The target is the bacterial RNA-binding protein Hfq: MAERSQHLQDQFLNAVRKQKISLTIFLVNGVKLTGIVSSFDNFCVLLRRDGHSQLVYKHAISTIMPSQAVQMFEGEESE

The starting antibody Fv, numbered sequentially along each chain, was: VH: QVQLVQSGAEVKKPGASVKVSCKASGYTFTKYWINWVRQATGQGLEWMGGMLASIKKVGYAQKFQGRVTMTTNTAISTAYMELSSLRSEDTAVYYCVREGDDDNVYIDSVILDPWGQGTLVTVSS VL: QSVLTQPPSASGTPGQRVTISCSGSSSNIGLSGVSWYQQLPGTAPKLLIYSDNKRASGVPDRFSGSKSGTSASLAIGGLQSEDEADYYCAAEDDALDGEIVFGGGTRLTVL

Here is the predicted structure of the unmutated complex.
């Protein structure tokens, strides 16, 4: 299904959330945001920095750059 | 069986350092955060910090920044917490605890399971 | 003072239902799932509830959790003498840059 075939996006966002990796999010309008993902859904990412949270709409994002390498698939076990 | 086994009790003098070990078994050690939580006698739980070995990331509670160091030896699946410049107020039981999670995308809860058995550190002159 | 506020004590008699509250803020309970821990005397804490209302493996269904806004609650139905313990809530706090915060603990006495 279309949403299930988007699992790379979900895997990436969940990995950075679990690993608490700081991100730089580049918006399509040229604005740059930094912070840690605290939550996300199909439409939005909740970005946290210095005790403040921003709701970022996914369609406004052009690129996400993590501050360090992200562990994506290591140690995954099938059921 | 997922298990965390900690090193034995320690008695220290003020100004010294202590290093507590936590050996993990029954799961992929590098995949999960290991946190350290302490509890003074008759007091509540206090988070000190945590480490994720796969990316060598640490996060320390602001209260302990500058006095605590958390490290791992992945070859033996062991985490360490070192606390320096000890004071009598640091007398407590120190726990290591795995931060577990199911891989559900929408779960945003802290899950501390399992806990080590605890290590009593007594600071007295 | 703890970021999450719990009553310092609670009590009940066998068979009763007791509740233990946990008050937080929009930066913690309002955004983070709440977990609950039981600590029997002389032992390490044990996970009871995670994600507000999900029981950990092996936890009896007389333990239940709930959340409303920035407050969470642990309910213990059919109270038993072995439920006499300290109970802690926990969450992540965005205002503390994702630190794990605990409630101050509630000592439950079974009369």
């Amino acid at each position: 299904m279309a949403e299930r075939s988007q699992h790379l996006q979900d895997q990436f966002l969940n990995a950075v959330r679990k690993q608490k990796i700081s991100l730089t999010i580049f918006l399509v309008n040229g604005v740059k945001l930094t912070g840690i993902v605290s939550s996300f859904d199909n439409f939005c990412v909740l970005l946290r920095r210095d005790g403040h949270s921003q709701l970022v709409y996914k369609h406004a994002i052009s690129t996400i750059m993590p501050s360090q390498a992200v562990q994506m698939f290591e140690g995954e076990e099938s059921e | 069986q997922v298990q965390l086994v900690q090193s034995g009790a320690e008695v220290k003098k003020p100004g010294a350092s202590v290093k507590v070990s936590c050996k993990a078994s029954g799961y992929t050690f590098t995949k999960y955060w290991i946190n350290w939580v302490r509890q003074a006698t008759g007091q509540g739980l206090e988070w000190m910090g945590g480490m994720l070995a796969s990316i060598k990331k640490v996060g320390y509670a602001q209260k302990f920044q500058g006095r605590v160091t958390m490290t791992t030896n992945t070859a033996i699946s062991t985490a360490y917490m070192e606390l320096s410049s000890l004071r009598s107020e640091d007398t407590a039981v120190y726990y290591c605890v795995r931060e577990g999670d199911d891989d559900n995308v929408y779960i945003d809860s802290v899950i501390l399971d399992p806990w080590g058995q605890g290590t009593l550190v007594t600071v007295s002159s | 003072q703890s970021v999450l506020t719990q009553p310092p004590s609670a009590s009940g008699t066998p068979g009763q239902r007791v509740t233990i509250s946990c008050s937080g803020s929009s930066s913690n309970i309002g955004l983070s799932g709440v977990s609950w821990y039981q600590q029997l005397p002389g032992t390490a804490p044990k996970l009871l509830i995670y994600s507000d209302n999900k029981r950990a493996s092996g936890v009896p269904d007389r333990f239940s959790g709930s959340k409303s806004g920035t407050s969470a609650s642990l309910a213990i139905g059919g109270l038993q003498s072995e439920d006499e313990a300290d109970y802690y809530c926990a969450a992540e706090d965005d205002a503390l840059d994702g630190e794990i915060v605990f409630g101050g603990g509630t000592r439950l006495t079974v009369l």

All structures and binding outcomes here are computer predictions, not measurements.

## Round 1: heavy-chain 107

Mutating heavy-chain isoleucine 107 to alanine, in CDR-H3, was predicted to be neutral for binding. The isoleucine hydrogen-bonded to Hfq Arg17 through its backbone, and alanine did the same, which probably explains why the side chain was dispensable. The starting design remained the current lead.

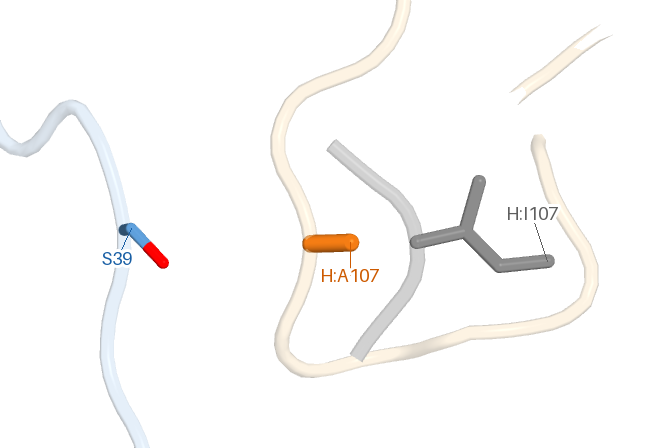
Heavy-chain isoleucine 107 to alanine near Hfq Ser39, with the old side chain gray, the new one orange and the target blue. In every panel, a dashed line is a polar contact in that particular model; the description keeps to bonds found in a majority of the models.

## Round 2: heavy-chain 57, 101 and 105

With heavy-chain lysine 57 to threonine, aspartate 101 to glutamine and valine 105 to threonine, predicted binding was weaker than in the current lead. Lys57 had packed on Hfq Lys20 and Val105 on Hfq Phe40, while Asp101 paired with Hfq Arg17 and lay against Lys18. The variant could not be placed reliably, so the cause stayed unclear. It was dropped.

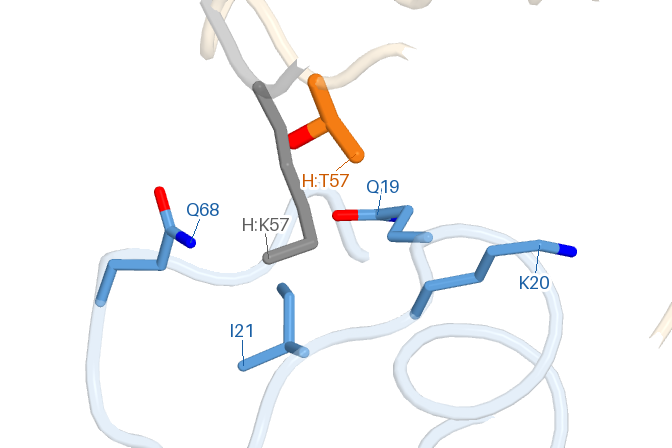
Heavy-chain lysine 57 to threonine, with Hfq Gln19, Lys20, Ile21 and Gln68.

## Round 3: light-chain 94

The light-chain aspartate 94 to arginine form performed worse than the current lead in the prediction and was discarded. This CDR-L3 aspartate had formed a salt bridge with Hfq Arg48 and a hydrogen bond with Ser53. No dependable pose emerged, but a positive charge facing Arg48 was a plausible source of repulsion.

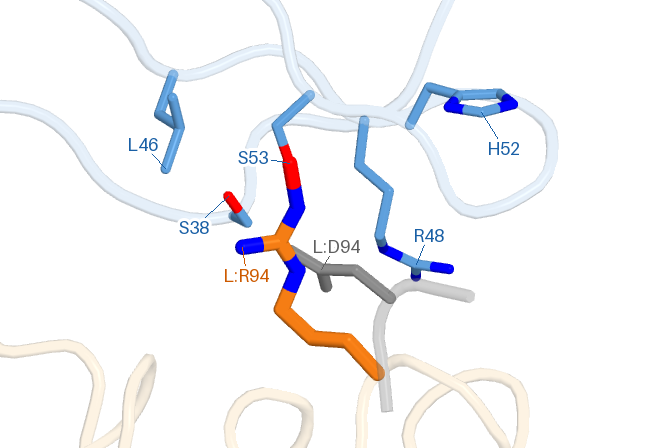
Light-chain aspartate 94 to arginine, with Hfq Ser38, Leu46, Arg48, His52 and Ser53.

## Round 4: light-chain 95

For light-chain alanine 95 to threonine, the computed call was neutral. The alanine only grazed Hfq Gly51, so there was probably little to lose, though the threonine's contacts were uncertain. Alanine stayed.

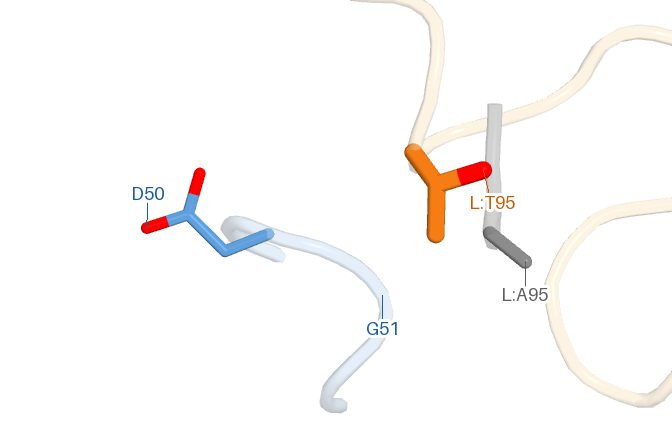
Light-chain alanine 95 to threonine, beside Hfq Asp50 and Gly51.

## Round 5: heavy-chain 106 and 107, light-chain 97

Combining heavy-chain tyrosine 106 to tryptophan and isoleucine 107 to serine with light-chain aspartate 97 to tryptophan left predicted binding about as strong as before. Tyr106 had packed on Hfq Asp41 and hydrogen-bonded to Asn42, while Asp97 just brushed Hfq Arg48 and Asp50. Tolerance of serine fitted a backbone role for position 107, but the pose was too uncertain to confirm this. None was kept.

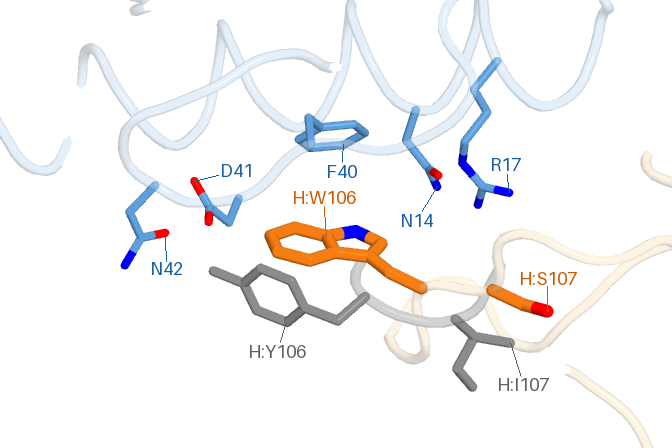
Heavy-chain tyrosine 106 to tryptophan and isoleucine 107 to serine, with Hfq Asn14, Arg17, Phe40, Asp41 and Asn42.

## Round 6: heavy-chain 31 and 105, light-chain 94

A form carrying heavy-chain lysine 31 to arginine and valine 105 to lysine, plus light-chain aspartate 94 to serine, was modelled on a par with the current lead. Arg31 traded a glancing contact with Hfq Glu76 for packing on Phe73, and Lys105 still packed on Hfq Phe40. Ser94 gave up Hfq Arg48 and Ser53 but hydrogen-bonded to the Gly51 backbone. Losing the acid thus seemed more tolerable than reversing its charge, although the other mutations may have compensated. The current lead stood.

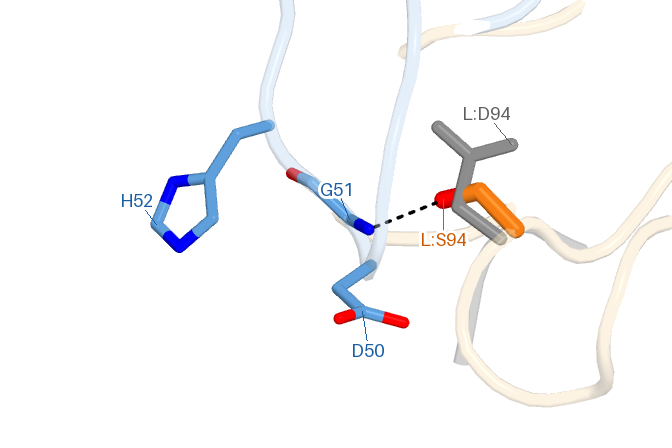
Light-chain aspartate 94 to serine near Hfq Asp50, Gly51 and His52, with the old binder laid onto the new pose.

## Round 7: heavy-chain 52 and 108, light-chain 97

Heavy-chain leucine 52 to glutamine and aspartate 108 to glycine, with light-chain aspartate 97 to glutamate, were predicted to be unfavorable and were set aside. Leu52 had packed on Hfq Gln19. Asp108 had only skimmed Hfq Arg17, Ser38 and Ser39, and Asp97 was similarly peripheral. Lost hydrophobic packing or a looser CDR-H3 could have been responsible, but there was no trustworthy pose to check.

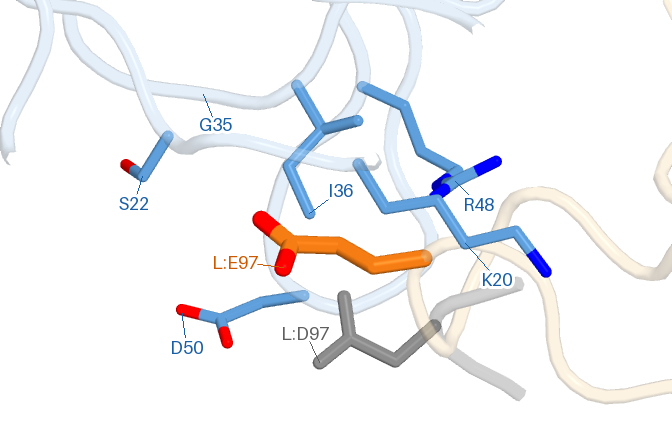
Light-chain aspartate 97 to glutamate, laid onto the earlier pose, with Hfq Lys20, Ile36, Arg48 and Asp50.

## Round 8: heavy-chain 54, 103 and 105

In the variant with heavy-chain serine 54 to histidine, aspartate 103 to tryptophan and valine 105 to serine, the expected bond with Hfq was weaker. Ser54 had been at the fringe, near Hfq Gln71. Tryptophan could not reproduce the salt bridge from Asp103 to Hfq Lys18, and serine offered less surface than valine to Hfq Phe40. Either might have mattered, but the placement was uncertain. The variant was dropped.

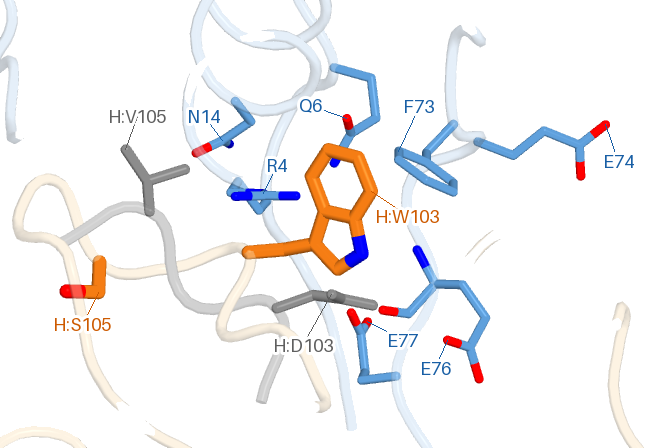
Heavy-chain aspartate 103 to tryptophan and valine 105 to serine, with Hfq residues including Gln6, Asn14, Phe73 and Glu74.

## Round 9: heavy-chain 104, light-chain 32 and 98

With heavy-chain asparagine 104 to aspartate, light-chain serine 32 to leucine and light-chain glycine 98 to leucine, the design was predicted to outperform the current lead. Leu32 packed on Hfq Ser38, where serine had made no steady contact, and Leu98 packed on Hfq Lys20, where glycine had only grazed Arg48. Position 104 lost its faint contact with Hfq Arg17, while heavy-chain Ser54 gained a hydrogen bond to Hfq Gln71. The added packing may have helped, though no mutation was isolated. All three were carried forward.

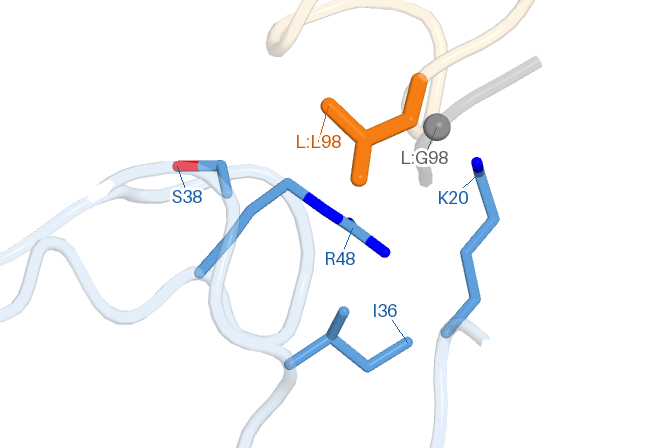
Light-chain glycine 98 to leucine, with Hfq Lys20, Ile36, Ser38 and Arg48.

## Round 10: heavy-chain 57 and 100, light-chain 98

Heavy-chain lysine 57 to asparagine and glycine 100 to isoleucine, with light-chain leucine 98 back to glycine, drew a favorable prediction. Instead of packing on Hfq Lys20, Asn57 hydrogen-bonded to the backbone of Hfq Gln19 and Lys20, a job that suits a short amide. Ile100 lost the glycine's backbone hydrogen bond to Hfq Lys18, and Gly98 gave up most of the leucine's contact.

The pose also shifted: heavy-chain Asp108 paired with Hfq Arg17, heavy-chain Asp101 packed on Hfq Lys18, and light-chain Asp94 hydrogen-bonded to Hfq Ser38. The gain may have come from this whole rearrangement. The variant became the current lead.

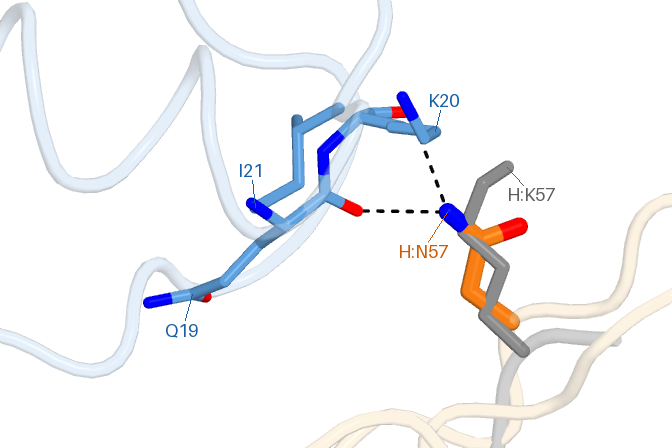
Heavy-chain lysine 57 to asparagine, with Hfq Gln19, Lys20 and Ile21.

## Round 11: heavy-chain 28, light-chain 92 and 98

With heavy-chain threonine 28 to arginine, light-chain glutamate 92 to glutamine and light-chain glycine 98 to glutamate, computed binding was weaker. Arg28 newly reached Hfq Glu74, Gly75 and Glu76, and Glu98 packed on Hfq Ile36 and paired with Arg48. However, Gln92 lost the salt bridge to Hfq Lys20, and the pose moved, breaking the links from heavy-chain Asn57 and Asp101 to Hfq Lys20 and Lys18, respectively. New contacts, including salt bridges elsewhere, apparently did not compensate. None of the mutations was kept.

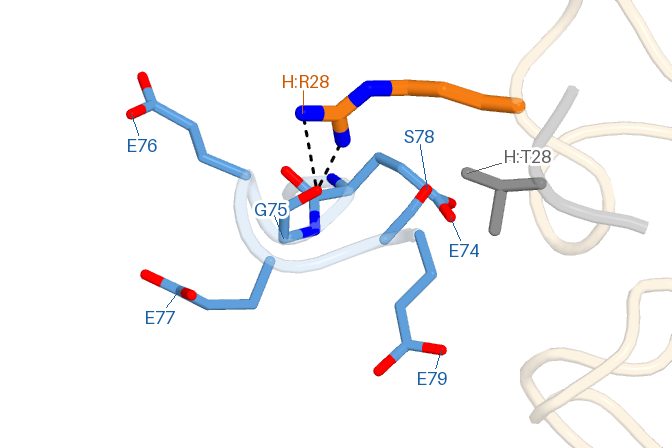
Heavy-chain threonine 28 to arginine, beside Hfq Glu74 through Glu79.

## Round 12: heavy-chain 101

The heavy-chain aspartate 101 to asparagine form was predicted to perform on a par with the current lead. Asparagine lost the salt bridge to Hfq Lys18 but still packed there and reached Phe73. Elsewhere, heavy-chain Tyr106 lost contact with Hfq Asp10 and Phe40 while other hydrogen bonds formed. The charge appeared dispensable here, but aspartate was retained.

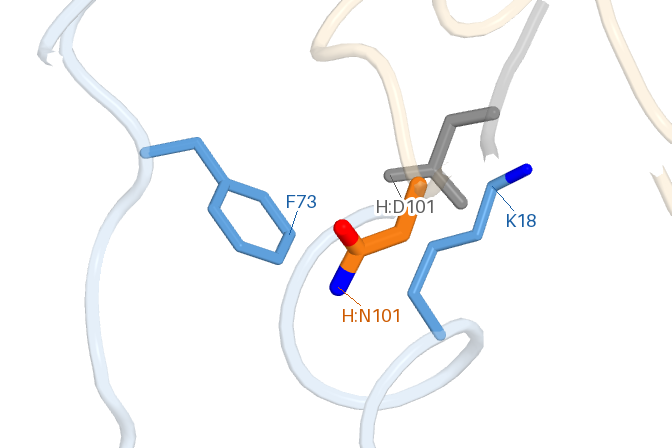
Heavy-chain aspartate 101 to asparagine, with Hfq Lys18 and Phe73.

## Round 13: light-chain 33

Light-chain glycine 33 to leucine, in CDR-L1, was predicted to be strongly favorable. Neither residue made steady contact with Hfq, so direct contacts did not explain it. The differences lay in CDR-H3. Heavy-chain Tyr106 gained packing on Hfq Asn14 and a backbone-to-backbone hydrogen bond with Phe40, and the heavy-chain Ile107 backbone bonded to Hfq Arg17. Meanwhile, heavy-chain Val105 left Hfq Asp10 and Asn14, and Tyr106 lost its hydrogen bond to Asp10. Leucine may have steadied the loops from behind the interface. It joined the current lead.

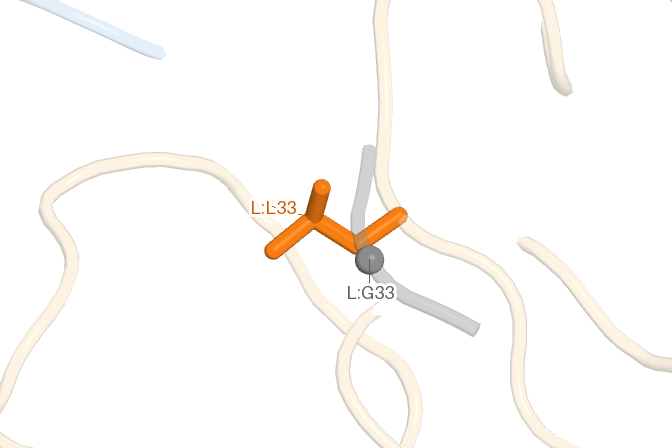
Light-chain glycine 33 to leucine, with no Hfq residue close enough to draw.

## Round 14: heavy-chain 54, 103 and 108

With heavy-chain serine 54 to asparagine, aspartate 103 to serine and aspartate 108 to asparagine, modelled binding was about as strong as in the current lead. Positions 54 and 103 were marginal before and after. Asn108 lost the salt bridges to Hfq Arg17 and Lys20 but hydrogen-bonded to Arg17, keeping the packing and the backbone pairing with Ser38. That preserved fit, plus a new salt bridge from heavy-chain Asp101 to Hfq Arg17, may have covered the loss. The current lead was unchanged.

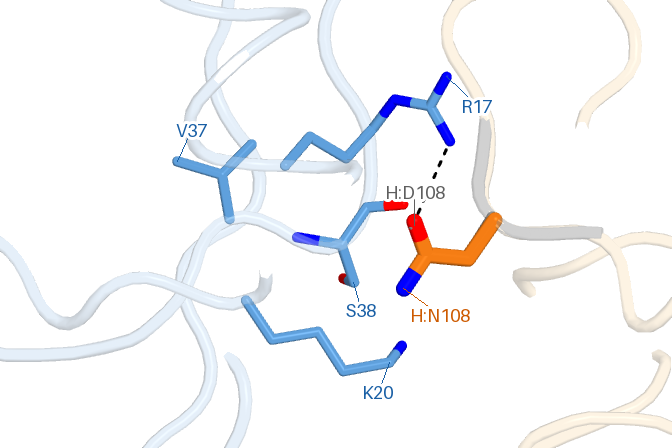
Heavy-chain aspartate 108 to asparagine, with Hfq Arg17, Lys20, Val37 and Ser38.

## Round 15: heavy-chain 31 and 57, light-chain 32

The form with heavy-chain lysine 31 to glutamate, heavy-chain asparagine 57 to lysine and light-chain leucine 32 to aspartate fared worse in the prediction. Glu31 lost faint contacts with Hfq Glu74 and Glu77. Lys57 bonded to and packed on Hfq Lys20 but missed the Gln19 backbone, and Asp32 lost the packing on Hfq Ser38. The backbones of heavy-chain Val105 and Ile107 also released Hfq Arg17, and heavy-chain Asp108 lost Hfq Lys20. These losses probably outweighed a new salt bridge from light-chain Asp97 to Hfq Arg48, and the variant was dropped.

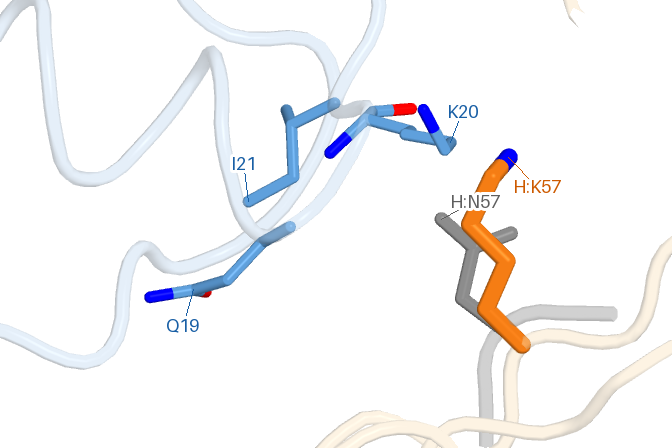
Heavy-chain asparagine 57 to lysine, with Hfq Gln19, Lys20 and Ile21.

## What Hfq wants from a binder

The best design came from round 13, with a confidently modelled interface and far better predicted binding than the start. It carried heavy-chain Asn57, Ile100 and Asp104 and light-chain Leu32 and Leu33: VH: QVQLVQSGAEVKKPGASVKVSCKASGYTFTKYWINWVRQATGQGLEWMGGMLASIKNVGYAQKFQGRVTMTTNTAISTAYMELSSLRSEDTAVYYCVREIDDDDVYIDSVILDPWGQGTLVTVSS VL: QSVLTQPPSASGTPGQRVTISCSGSSSNIGLLLVSWYQQLPGTAPKLLIYSDNKRASGVPDRFSGSKSGTSASLAIGGLQSEDEADYYCAAEDDALDGEIVFGGGTRLTVL

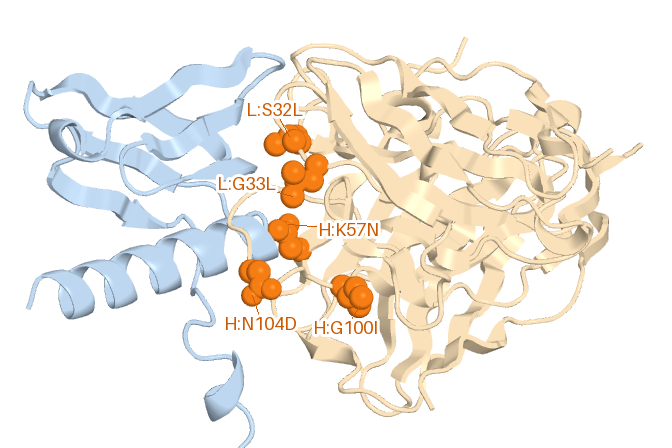
The final complex, with Hfq pale blue, the binder pale orange and side chains that differ from the start as orange spheres.

The predictions favor a binder that grips Hfq from Arg17 to Ile21 and along the Ser38 to Phe40 strand, often through backbone hydrogen bonds. On the heavy chain, that means Trp33, Leu52 and Ile55 packing around Hfq Gln19, and a short amide at 57 meeting the target backbone. In CDR-H3, it means backbone contacts from 105 and 107 to Hfq Arg17, an aromatic at 106 against Hfq Phe40, and aspartate or asparagine at 108 beside Hfq Arg17 and Ser38.

On the light chain, they favor acids at 92 and 94 facing Hfq Lys20 and Arg48, and leucines at 31 and 32 against Hfq Leu46 and Ser38. Leucine at 33 gave the clearest single gain without any steady contact of its own.

The clearest thing to avoid is a positive charge at light-chain 94. Polar replacements for heavy-chain Leu52 or light-chain Leu32, and loss of the light-chain Glu92 charge, are also suspect, though they were tried only in combination. Extra contacts with the acidic tail of Hfq brought no evident benefit, and not every salt bridge was needed when the surrounding fit was preserved.